The target is the methylamine utilization protein of a Candidatus Rokubacteria bacterium.

Target sequence: MTERIARLAALVPFGLLGLLQPAAAQDCKTTHEVEITFQGARGFKPRELHVRVGDCVRWVNETHIEHSAVAVDRSFHTGTLMPGSANVIKFDTPGDVPYTCGPHPPMVGKIVVEP

Starting nanobody, numbered sequentially along its chain: QVQLVESGGGVVQTGDSLMLSCTVSGHTSSNSLYGWFRQTPRKQREFVAAIVVSVDITIYGNSVKGRFTVSRDNAKNMVYLRMNSLKPEDTAVYFCAVIEPDYSSYSYGRGNYYWGQGTQVTVSS

Structure prediction before any mutation:
Amino acid sequence: MTERIARLAALVPFGLLGLLQPAAAQDCKTTHEVEITFQGARGFKPRELHVRVGDCVRWVNETHIEHSAVAVDRSFHTGTLMPGSANVIKFDTPGDVPYTCGPHPPMVGKIVVEP
Amino acid sequence: QVQLVESGGGVVQTGDSLMLSCTVSGHTSSNSLYGWFRQTPRKQREFVAAIVVSVDITIYGNSVKGRFTVSRDNAKNMVYLRMNSLKPEDTAVYFCAVIEPDYSSYSYGRGNYYWGQGTQVTVSS
């Protein structure tokens, strides 16, 4: 068993910060999933998802076209989800969060965030 | 060019009902979402309701759920908001809206919003 363990001492870049925020992994209590399965009003599955404060939701694009999830109150967006890609959003505020797909506004869903 | 004209606003009493109408004219995408927003001074526009007519799905904001009903008459190109059990906090300018497809990478697919001029609803104590 060859172990190529070269523990590379990563030098902290001097002066770098330009984009230094490695997006820290979200600190999710539980991660729920919404699948994007087709282009249509019922394409988010489940369309209504109940989570608790501190939970996350992962949108997975299982189609061959671009999608997104965008809160109608603008409190979150996944950005563009390319075919096969996913993004994760954490929910820290109780309430109902209706959302749509930007390319396909009749695609609708709702996250219900319980205390 | 999409044009949206609201009507039906006015002054009513707490507990009353009121129906708003919106005439939608001009070209719209077949893949659009229709709805209502409202705004009071010093606040951002608040989502009220939206409708996906093809599958009879409606979405409501938390503050109006159970009291308001959104509907659409495609033949007349009209969008309606029936408001029941009105409260003083429902006082606002109500805007009809169309959300059209947004394929732009620069907007991260957030949707394109178009607004009417608004109609005032005032609910007295």
């Amino acid at each position: 068993m060859t172990e190529r363990i070269a523990r590379l001492a990563a030098l902290v870049p001097f002066g770098l910060l330009g984009l230094l925020q490695p997006a820290a992994a979200q600190d999710c209590k539980t991660t729920h999933e919404v699948e994007i399965t087709f282009q249509g009003a019922r394409g988010f599955k489940p369309r209504e998802l109940h989570v608790r404060v501190g939970d996350c939701v992962r949108w997975v694009n299982e189609t061959h076209i671009e999608h997104s999830a965008v809160a109608v109150d603008r409190s979150f967006h996944t950005g563009t989800l390319m075919p096969g890609s996913a993004n994760v959003i954490k929910f820290d505020t109780p309430g109902d969060v209706p959302y749509t797909c930007g390319p396909h506004p009749p695609m609708v869903g709702k996250i219900v965030v319980e205390p | 060019q999409v044009q949206l004209v609201e009507s039906g606003g006015g002054v009513v009493q707490t507990g009353d009902s009121l129906m708003l109408s919106c005439t939608v004219s001009g070209h719209t995408s077949s893949n659009s979402l229709y709805g209502w927003f409202r705004q009071t001074p010093r606040k951002q526009r608040e989502f009220v309701a939206a409708i996906v007519v093809s599958v009879d799905i409606t979405i409501y904001g938390n503050s109006v759920k159970g009291r308001f009903t959104v509907s659409r008459d495609n033949a007349k190109n009209m969008v309606y908001l029936r408001m029941n059990s009105l409260k003083p906090e429902d006082t606002a300018v109500y805007f009809c809206a169309v959300i059209e497809p947004d394929y732009s990478s620069y907007s991260y697919g957030r949707g394109n919003y178009y607004w009417g001029q608004g109609t005032q609803v005032t609910v007295s104590s």

All structures and binding effects described here are computed, and none is measured.

The first design puts proline in place of the binder's Val52 (CDR2) and phenylalanine in place of Pro101 (CDR3). Its predicted binding is far worse than that of the parent, the best design so far. In the parent, Val52 rests against the target's Pro106 and Val108, and Pro101 against the target's Pro103 and Pro105. The variant cannot be placed reliably on the target. A phenyl ring may be too bulky for this proline-rich loop, but the two mutations cannot be judged separately.

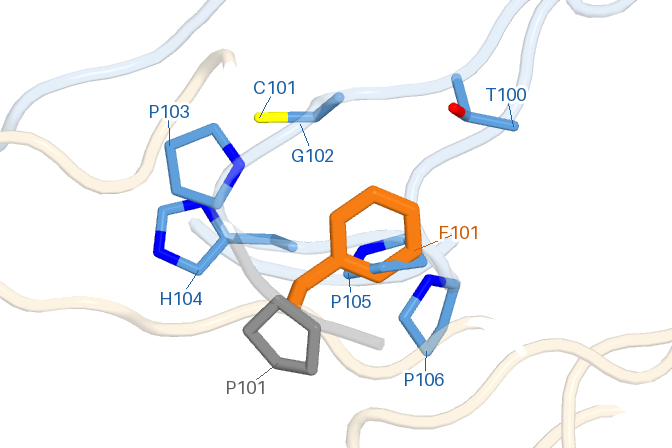
Phenylalanine in place of Pro101, overlaid on the parent's pose near target Pro103 and Pro105, with the old side chain gray, the new one orange and the target's residues blue. These views use one predicted model apiece and draw its polar contacts as dashes; some don't hold up in repeat predictions, and the text doesn't count them.

Next come aspartate in place of the binder's Asn31 (CDR1) and, in CDR3, tyrosine in place of Pro101, serine in place of Asp102 and phenylalanine in place of Tyr113. The complex is predicted to be far weaker than the parent's, and its geometry is uncertain. The parent's Asn31 lies against target Pro106, its Asp102 forms a backbone-to-backbone hydrogen bond with target Gly102, and its Tyr113 only grazes target Val72. An aromatic ring at binder position 101 is again a suspect, though one among several.

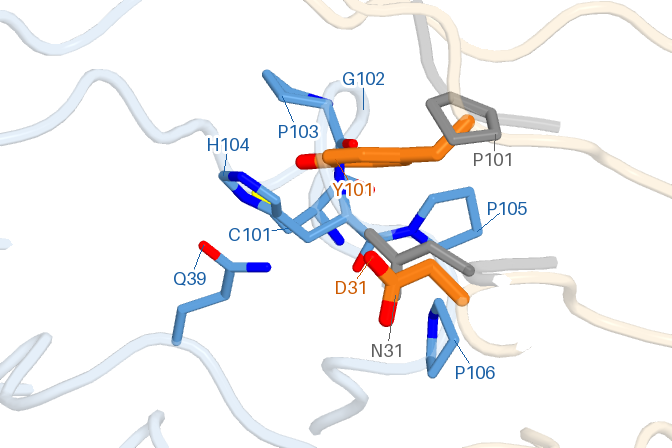
Tyrosine in place of Pro101 and aspartate in place of Asn31, overlaid on the parent's pose beside the target loop from Gly102 to Pro106.

With valine in place of Ile99 and serine in place of Asp102, both in CDR3, predicted affinity falls below the parent's. Valine still meets target Pro105, and serine keeps the backbone bond to target Gly102, so the contacts offer no clear explanation. The shorter valine may bury less nonpolar surface.

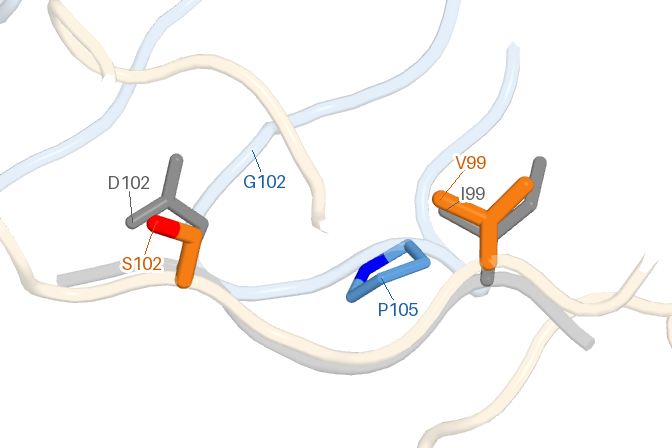
Serine in place of Asp102 and valine in place of Ile99, with target Gly102 and Pro105.

A binder with leucine in place of Ser32 (CDR1) and tryptophan in place of Tyr103 (CDR3) is expected to bind far less tightly than the parent. Ser32 sits at the edge of target Pro105 and Pro106, while Tyr103 lies against target Pro103 and hydrogen-bonds to its backbone. Both replacements are larger and could crowd that loop, but no dependable model of the complex emerges to confirm this.

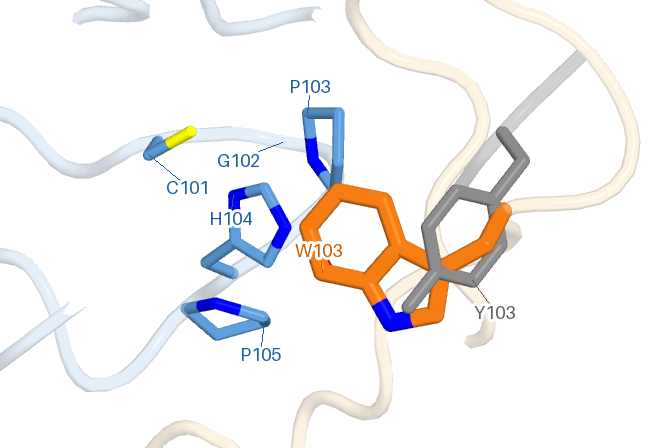
Tryptophan in place of Tyr103, overlaid on the parent's pose near target Pro103 and His104.

The following design has isoleucine in place of the binder's Leu33, valine in place of Ile59, threonine in place of Ile99 and valine in place of Arg110. The prediction is far worse than for the parent, with no settled binding mode. The mutations span all three CDRs. In the parent, the first three residues together cover the target's Pro98, Pro105 and Val108, and Arg110 lies against target Val70 and hydrogen-bonds to target His77. Reshaping or shortening so many contacting side chains plausibly loosens the fit.

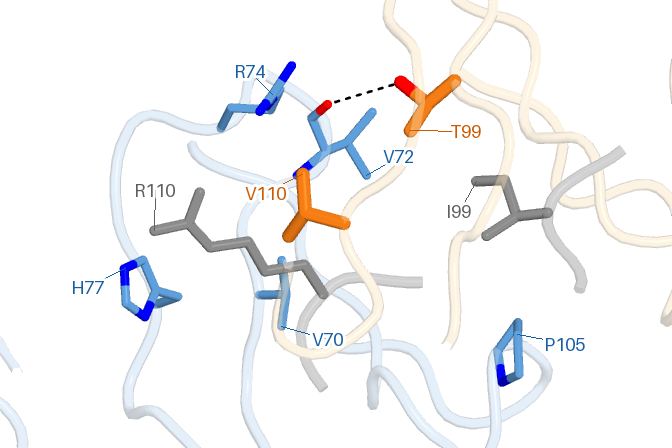
Valine in place of Arg110 and threonine in place of Ile99, with target Val70, His77 and Pro105.

Now the binder takes aspartate in place of Ser32, leucine in place of Ile99, asparagine in place of Asp102 and phenylalanine in place of Tyr103. The modelled complex is far weaker than the parent's, and its arrangement is unresolved. In the parent, all four positions face the target loop from Gly102 to Pro106. Phenylalanine lacks tyrosine's hydroxyl and aspartate brings a charge near nonpolar prolines, but neither can be singled out.

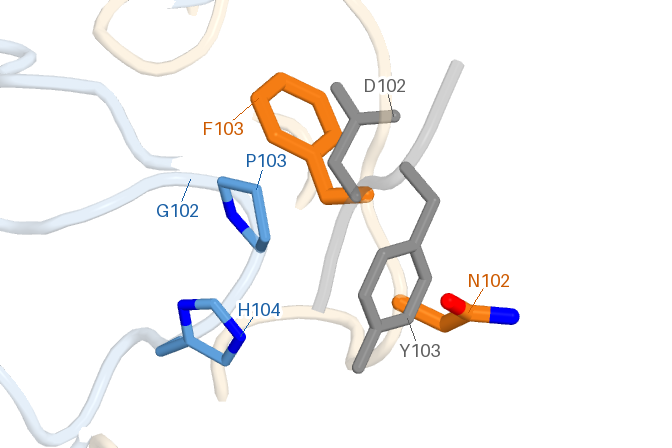
Phenylalanine in place of Tyr103 and asparagine in place of Asp102, overlaid on the parent's pose near target Gly102, Pro103 and His104.

With glycine in place of the binder's Val52 and glutamate in place of Asp102, predicted affinity stays about level with the parent's. Glycine gives up the contacts with target Pro106 and Val108, but the binder's Val55 and Ile57 shift onto those residues, which may compensate. Glutamate preserves the bond to target Gly102, which uses only backbone atoms. The starting design remains the parent.

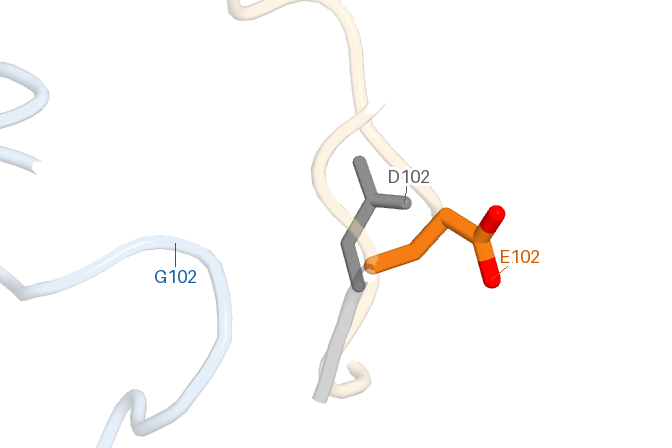
Glutamate in place of Asp102, with target Gly102.

Methionine in place of Ile59, in CDR2, is predicted to tighten binding relative to the parent. Like isoleucine, it packs against the target's strand residues Pro98 and Val108. Around it, the binder's Ile57 gains target Val108, Phe47 gains target Asp73, and Leu33 moves from target Val108 to Thr100. A flexible, unbranched side chain probably settles more easily onto this nonpolar patch. This design becomes the parent.

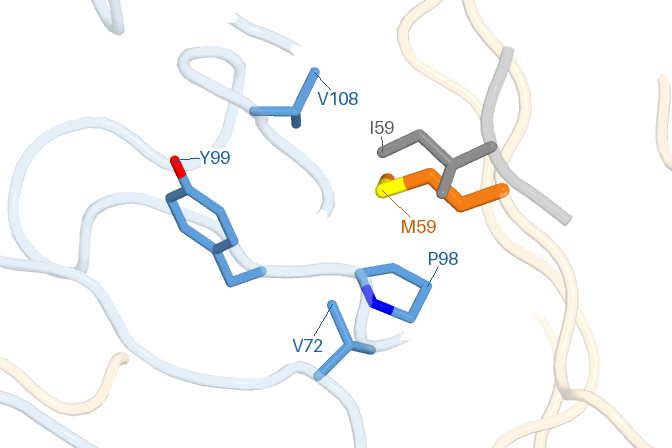
Methionine in place of Ile59, with target Val72, Pro98, Tyr99 and Val108.

Valine in place of Ser32 (CDR1) and asparagine in place of Gly111 (CDR3) give better computed binding than the parent. Val32 has no lasting contact with the target. Asn111, however, hydrogen-bonds to the backbone of target Gly102, which glycine only brushed. That bond is the likelier source of the gain, although the mutations arrive together. Both are carried forward.

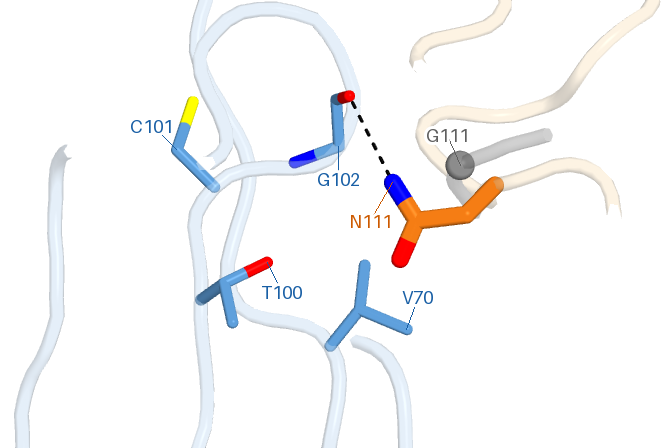
Asparagine in place of Gly111, with target Val70, Thr100, Cys101 and Gly102.

With aspartate in place of Ser104, in CDR3, the complex is predicted to be weaker than the parent's. Neither side chain stays in touch with the target, yet the bond from the binder's Asn111 to target Gly102 disappears. The effect may be indirect, acting through the shape of CDR3.

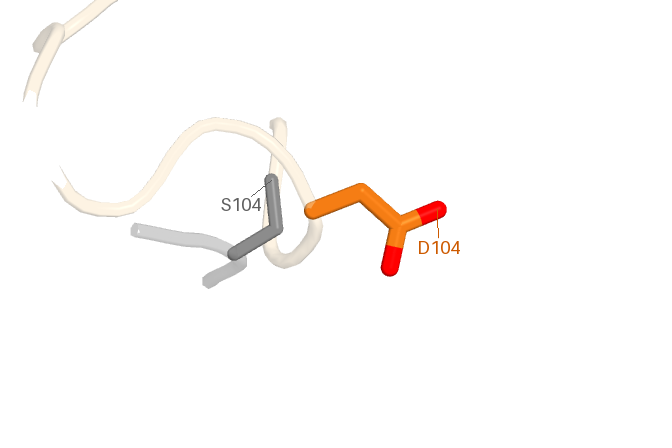
Aspartate in place of Ser104, with no target residue close enough to be drawn.

Alanine in place of Gly109, also in CDR3, lowers predicted affinity from the parent's level. The glycine backbone hydrogen-bonds to the target's Ser68 and Thr80. Alanine loses these bonds and only skims target Val70, His77 and Gly79. Even a methyl group seems enough to prevent the backbone's close approach.

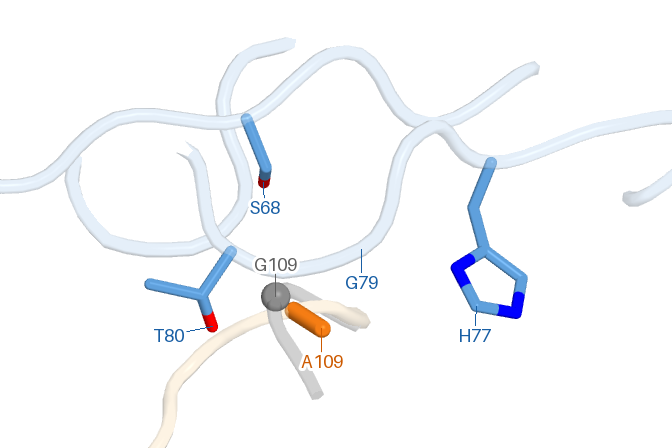
Alanine in place of Gly109, with target Ser68, His77, Gly79 and Thr80.

The variant with arginine in place of Ala50, in CDR2, is expected to bind far less tightly than the parent, and it finds no convincing position on the target. Alanine only lightly contacts target Val72. A long, charged side chain probably has neither room nor a partner beside this largely nonpolar surface.

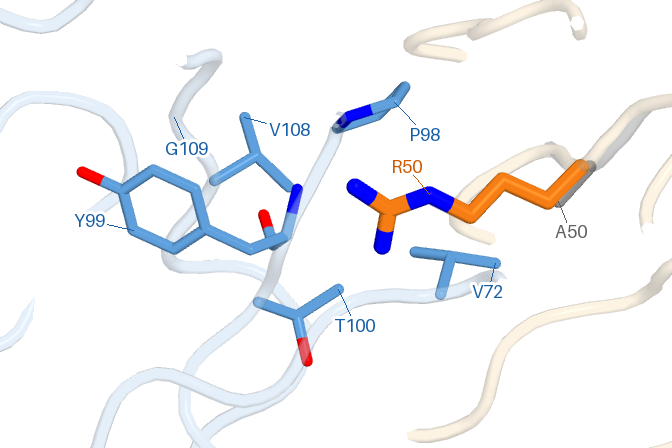
Arginine in place of Ala50, overlaid on the parent's pose near target Val72, Pro98, Thr100 and Val108.

The next design combines proline in place of the binder's Val52, phenylalanine in place of Asp102, aspartate in place of Ser104 and tryptophan in place of Arg110. Its predicted binding is better than the parent's. Pro52 keeps the contact with target Pro106, Phe102 restores the backbone bond to target Gly102, and Asp104 just reaches target Thr80. Where Arg110 lay on target His77, Trp110 lies on target Arg74, and an indole ring is a good partner for arginine. Elsewhere, the binder's Asn31 gains a hydrogen bond to the backbone of target Pro103.

No single mutation can take the credit, and all four pass into the new parent. Pro52 and Asp104 each appeared earlier in a design with weaker predicted binding, so context matters.

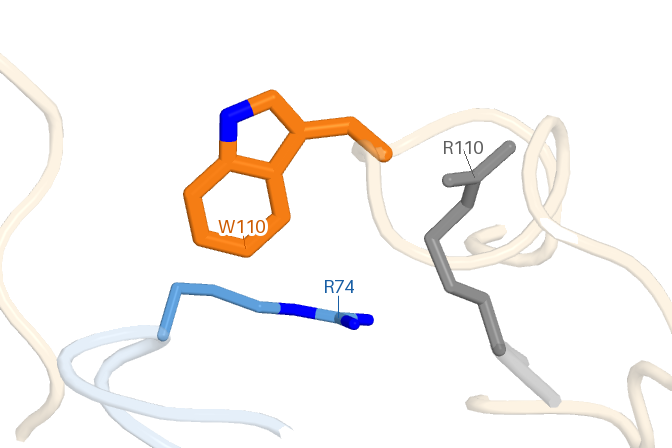
Tryptophan in place of Arg110 beside target Arg74, with the earlier binder overlaid on the new pose.

With serine back in place of the binder's Val32, the modelled complex is about as tight as the parent's. Either side chain only grazes target Pro105. This supports the inference that Asn111 mattered more in the earlier gain. The parent keeps valine.

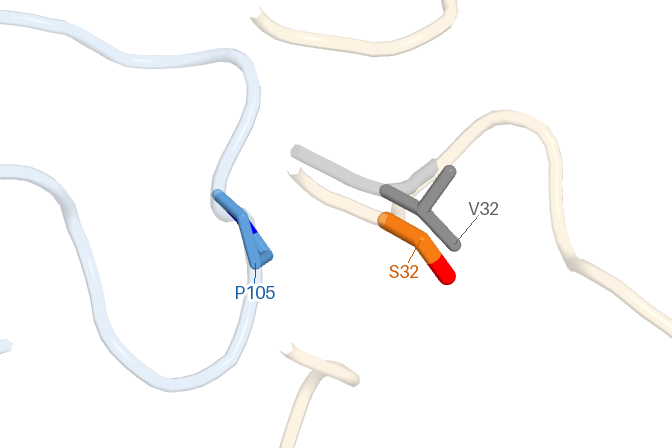
Serine in place of Val32, with target Pro105.

Tryptophan in place of the binder's Phe102 leaves predicted affinity essentially at the parent's level. The backbone bond to target Gly102 persists, and the larger ring adds packing against target Val70 and Gly102. The binder's Tyr113 meanwhile loses target Arg74, perhaps offsetting this. The parent is unchanged.

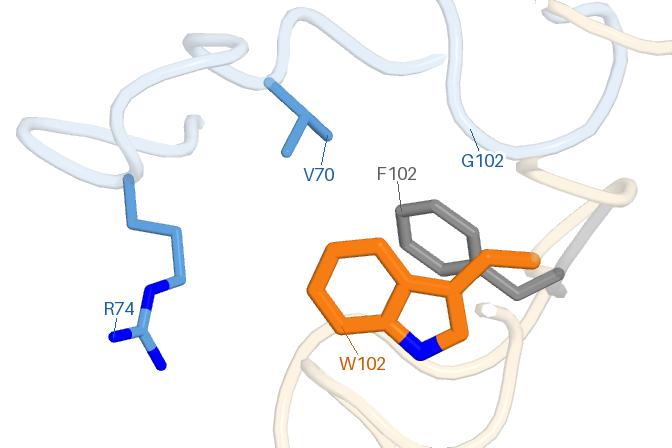
Tryptophan in place of Phe102, with target Val70, Arg74 and Gly102.

A binder with aspartate back in place of Phe102 is expected to bind about as tightly as the parent, even though this residue no longer holds any steady contact. The phenyl ring therefore seems to contribute little, which leaves Trp110 and Pro52 as likelier sources of the four-mutation gain. The parent keeps phenylalanine.

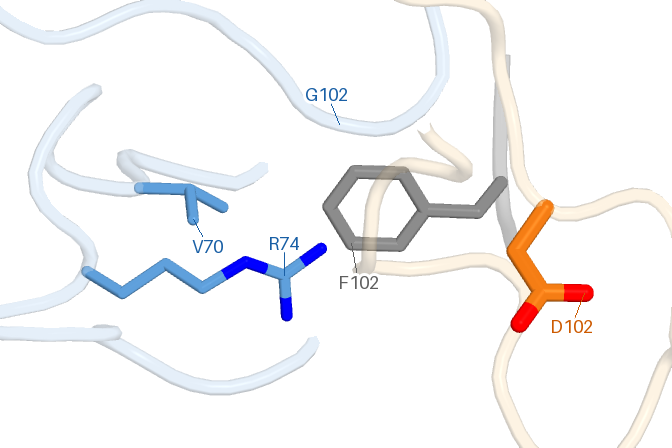
Aspartate in place of Phe102, with target Val70, Arg74 and Gly102.

Threonine in place of Asn31, in CDR1, gives worse computed binding than the parent. Asparagine hydrogen-bonds to the backbone of target Pro103, whereas threonine packs against target Pro106. The shorter, branched side chain apparently cannot make the same bond, and its packing does not compensate.

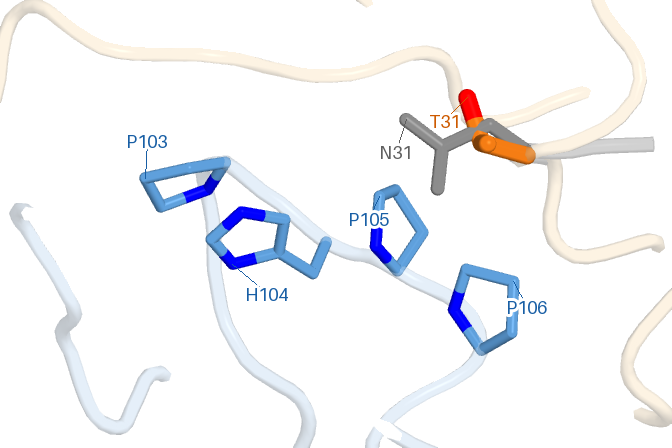
Threonine in place of Asn31, with the target loop from Pro103 to Pro106.

With asparagine in place of the binder's Pro101 and valine in place of Tyr103, the complex is predicted to be about as tight as the parent's. Asn101 still fits against target Pro103 and Pro105, suggesting that compactness matters more here than proline itself. Val103 loses the contact with target Pro103, while the binder's Leu33 picks up target Val72 and its Ser105 picks up target Thr80. Neither mutation is kept.

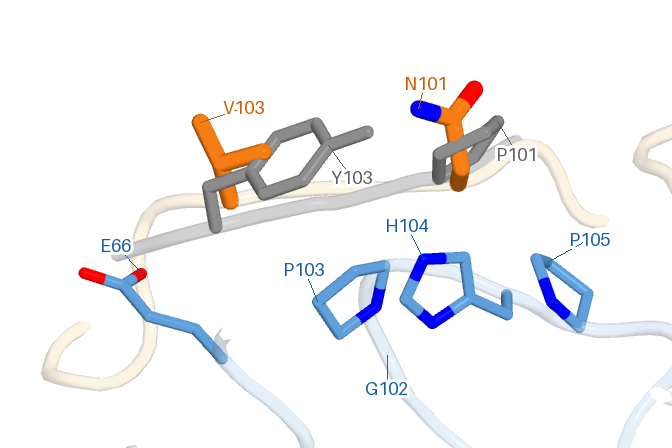
Asparagine in place of Pro101 and valine in place of Tyr103, with target Gly102, Pro103, His104 and Pro105.

The best design overall carries Val32, Pro52, Met59, Phe102, Asp104, Trp110 and Asn111. It is predicted to bind far better than the starting nanobody, and its interface is modelled with confidence.

Final sequence: QVQLVESGGGVVQTGDSLMLSCTVSGHTSSNVLYGWFRQTPRKQREFVAAIPVSVDITMYGNSVKGRFTVSRDNAKNMVYLRMNSLKPEDTAVYFCAVIEPFYDSYSYGWNNYYWGQGTQVTVSS

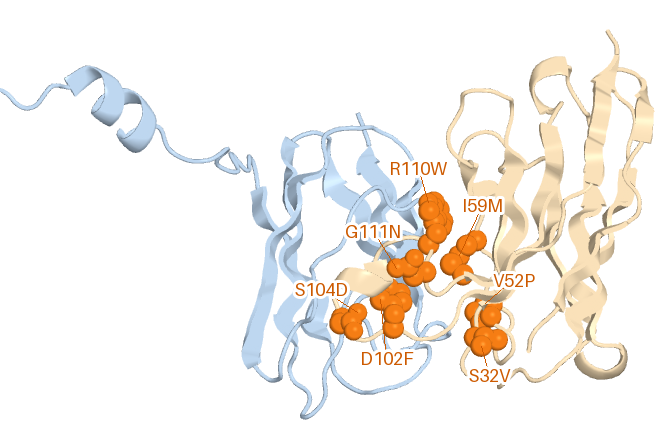
The whole final complex, with the target pale blue, the binder pale orange and the side chains that differ from the start as orange spheres.

Against this target, the predictions favor nonpolar cover for the Pro98 and Val108 patch, supplied by the binder's Ile57 and especially a flexible Met59. Along the target loop from Gly102 to Pro106, they favor compact binder residues at 52 and 101, together with Asn31 to hydrogen-bond to the backbone. Asn111 accompanies a predicted gain, though its own bond does not persist in the final model. Binder positions 32 and 102 allow some variety.

Elsewhere, the favored design sets the aromatic Trp110 and Tyr113 against target Arg74, and Tyr108 against target His77 and Gly79. Its framework takes part too, with Phe47 on target Val72 and Asp73, and Asn62 and Lys65 making a hydrogen bond and a salt bridge with target Asp96. Several of these residues are never varied, so their importance is inferred from structure alone.

The predictions argue for keeping the binder's Gly109 and avoiding arginine at 50 and threonine at 31. Aromatic rings at 101 and replacements for Ile99 also look unfavorable, although they appear only alongside other mutations.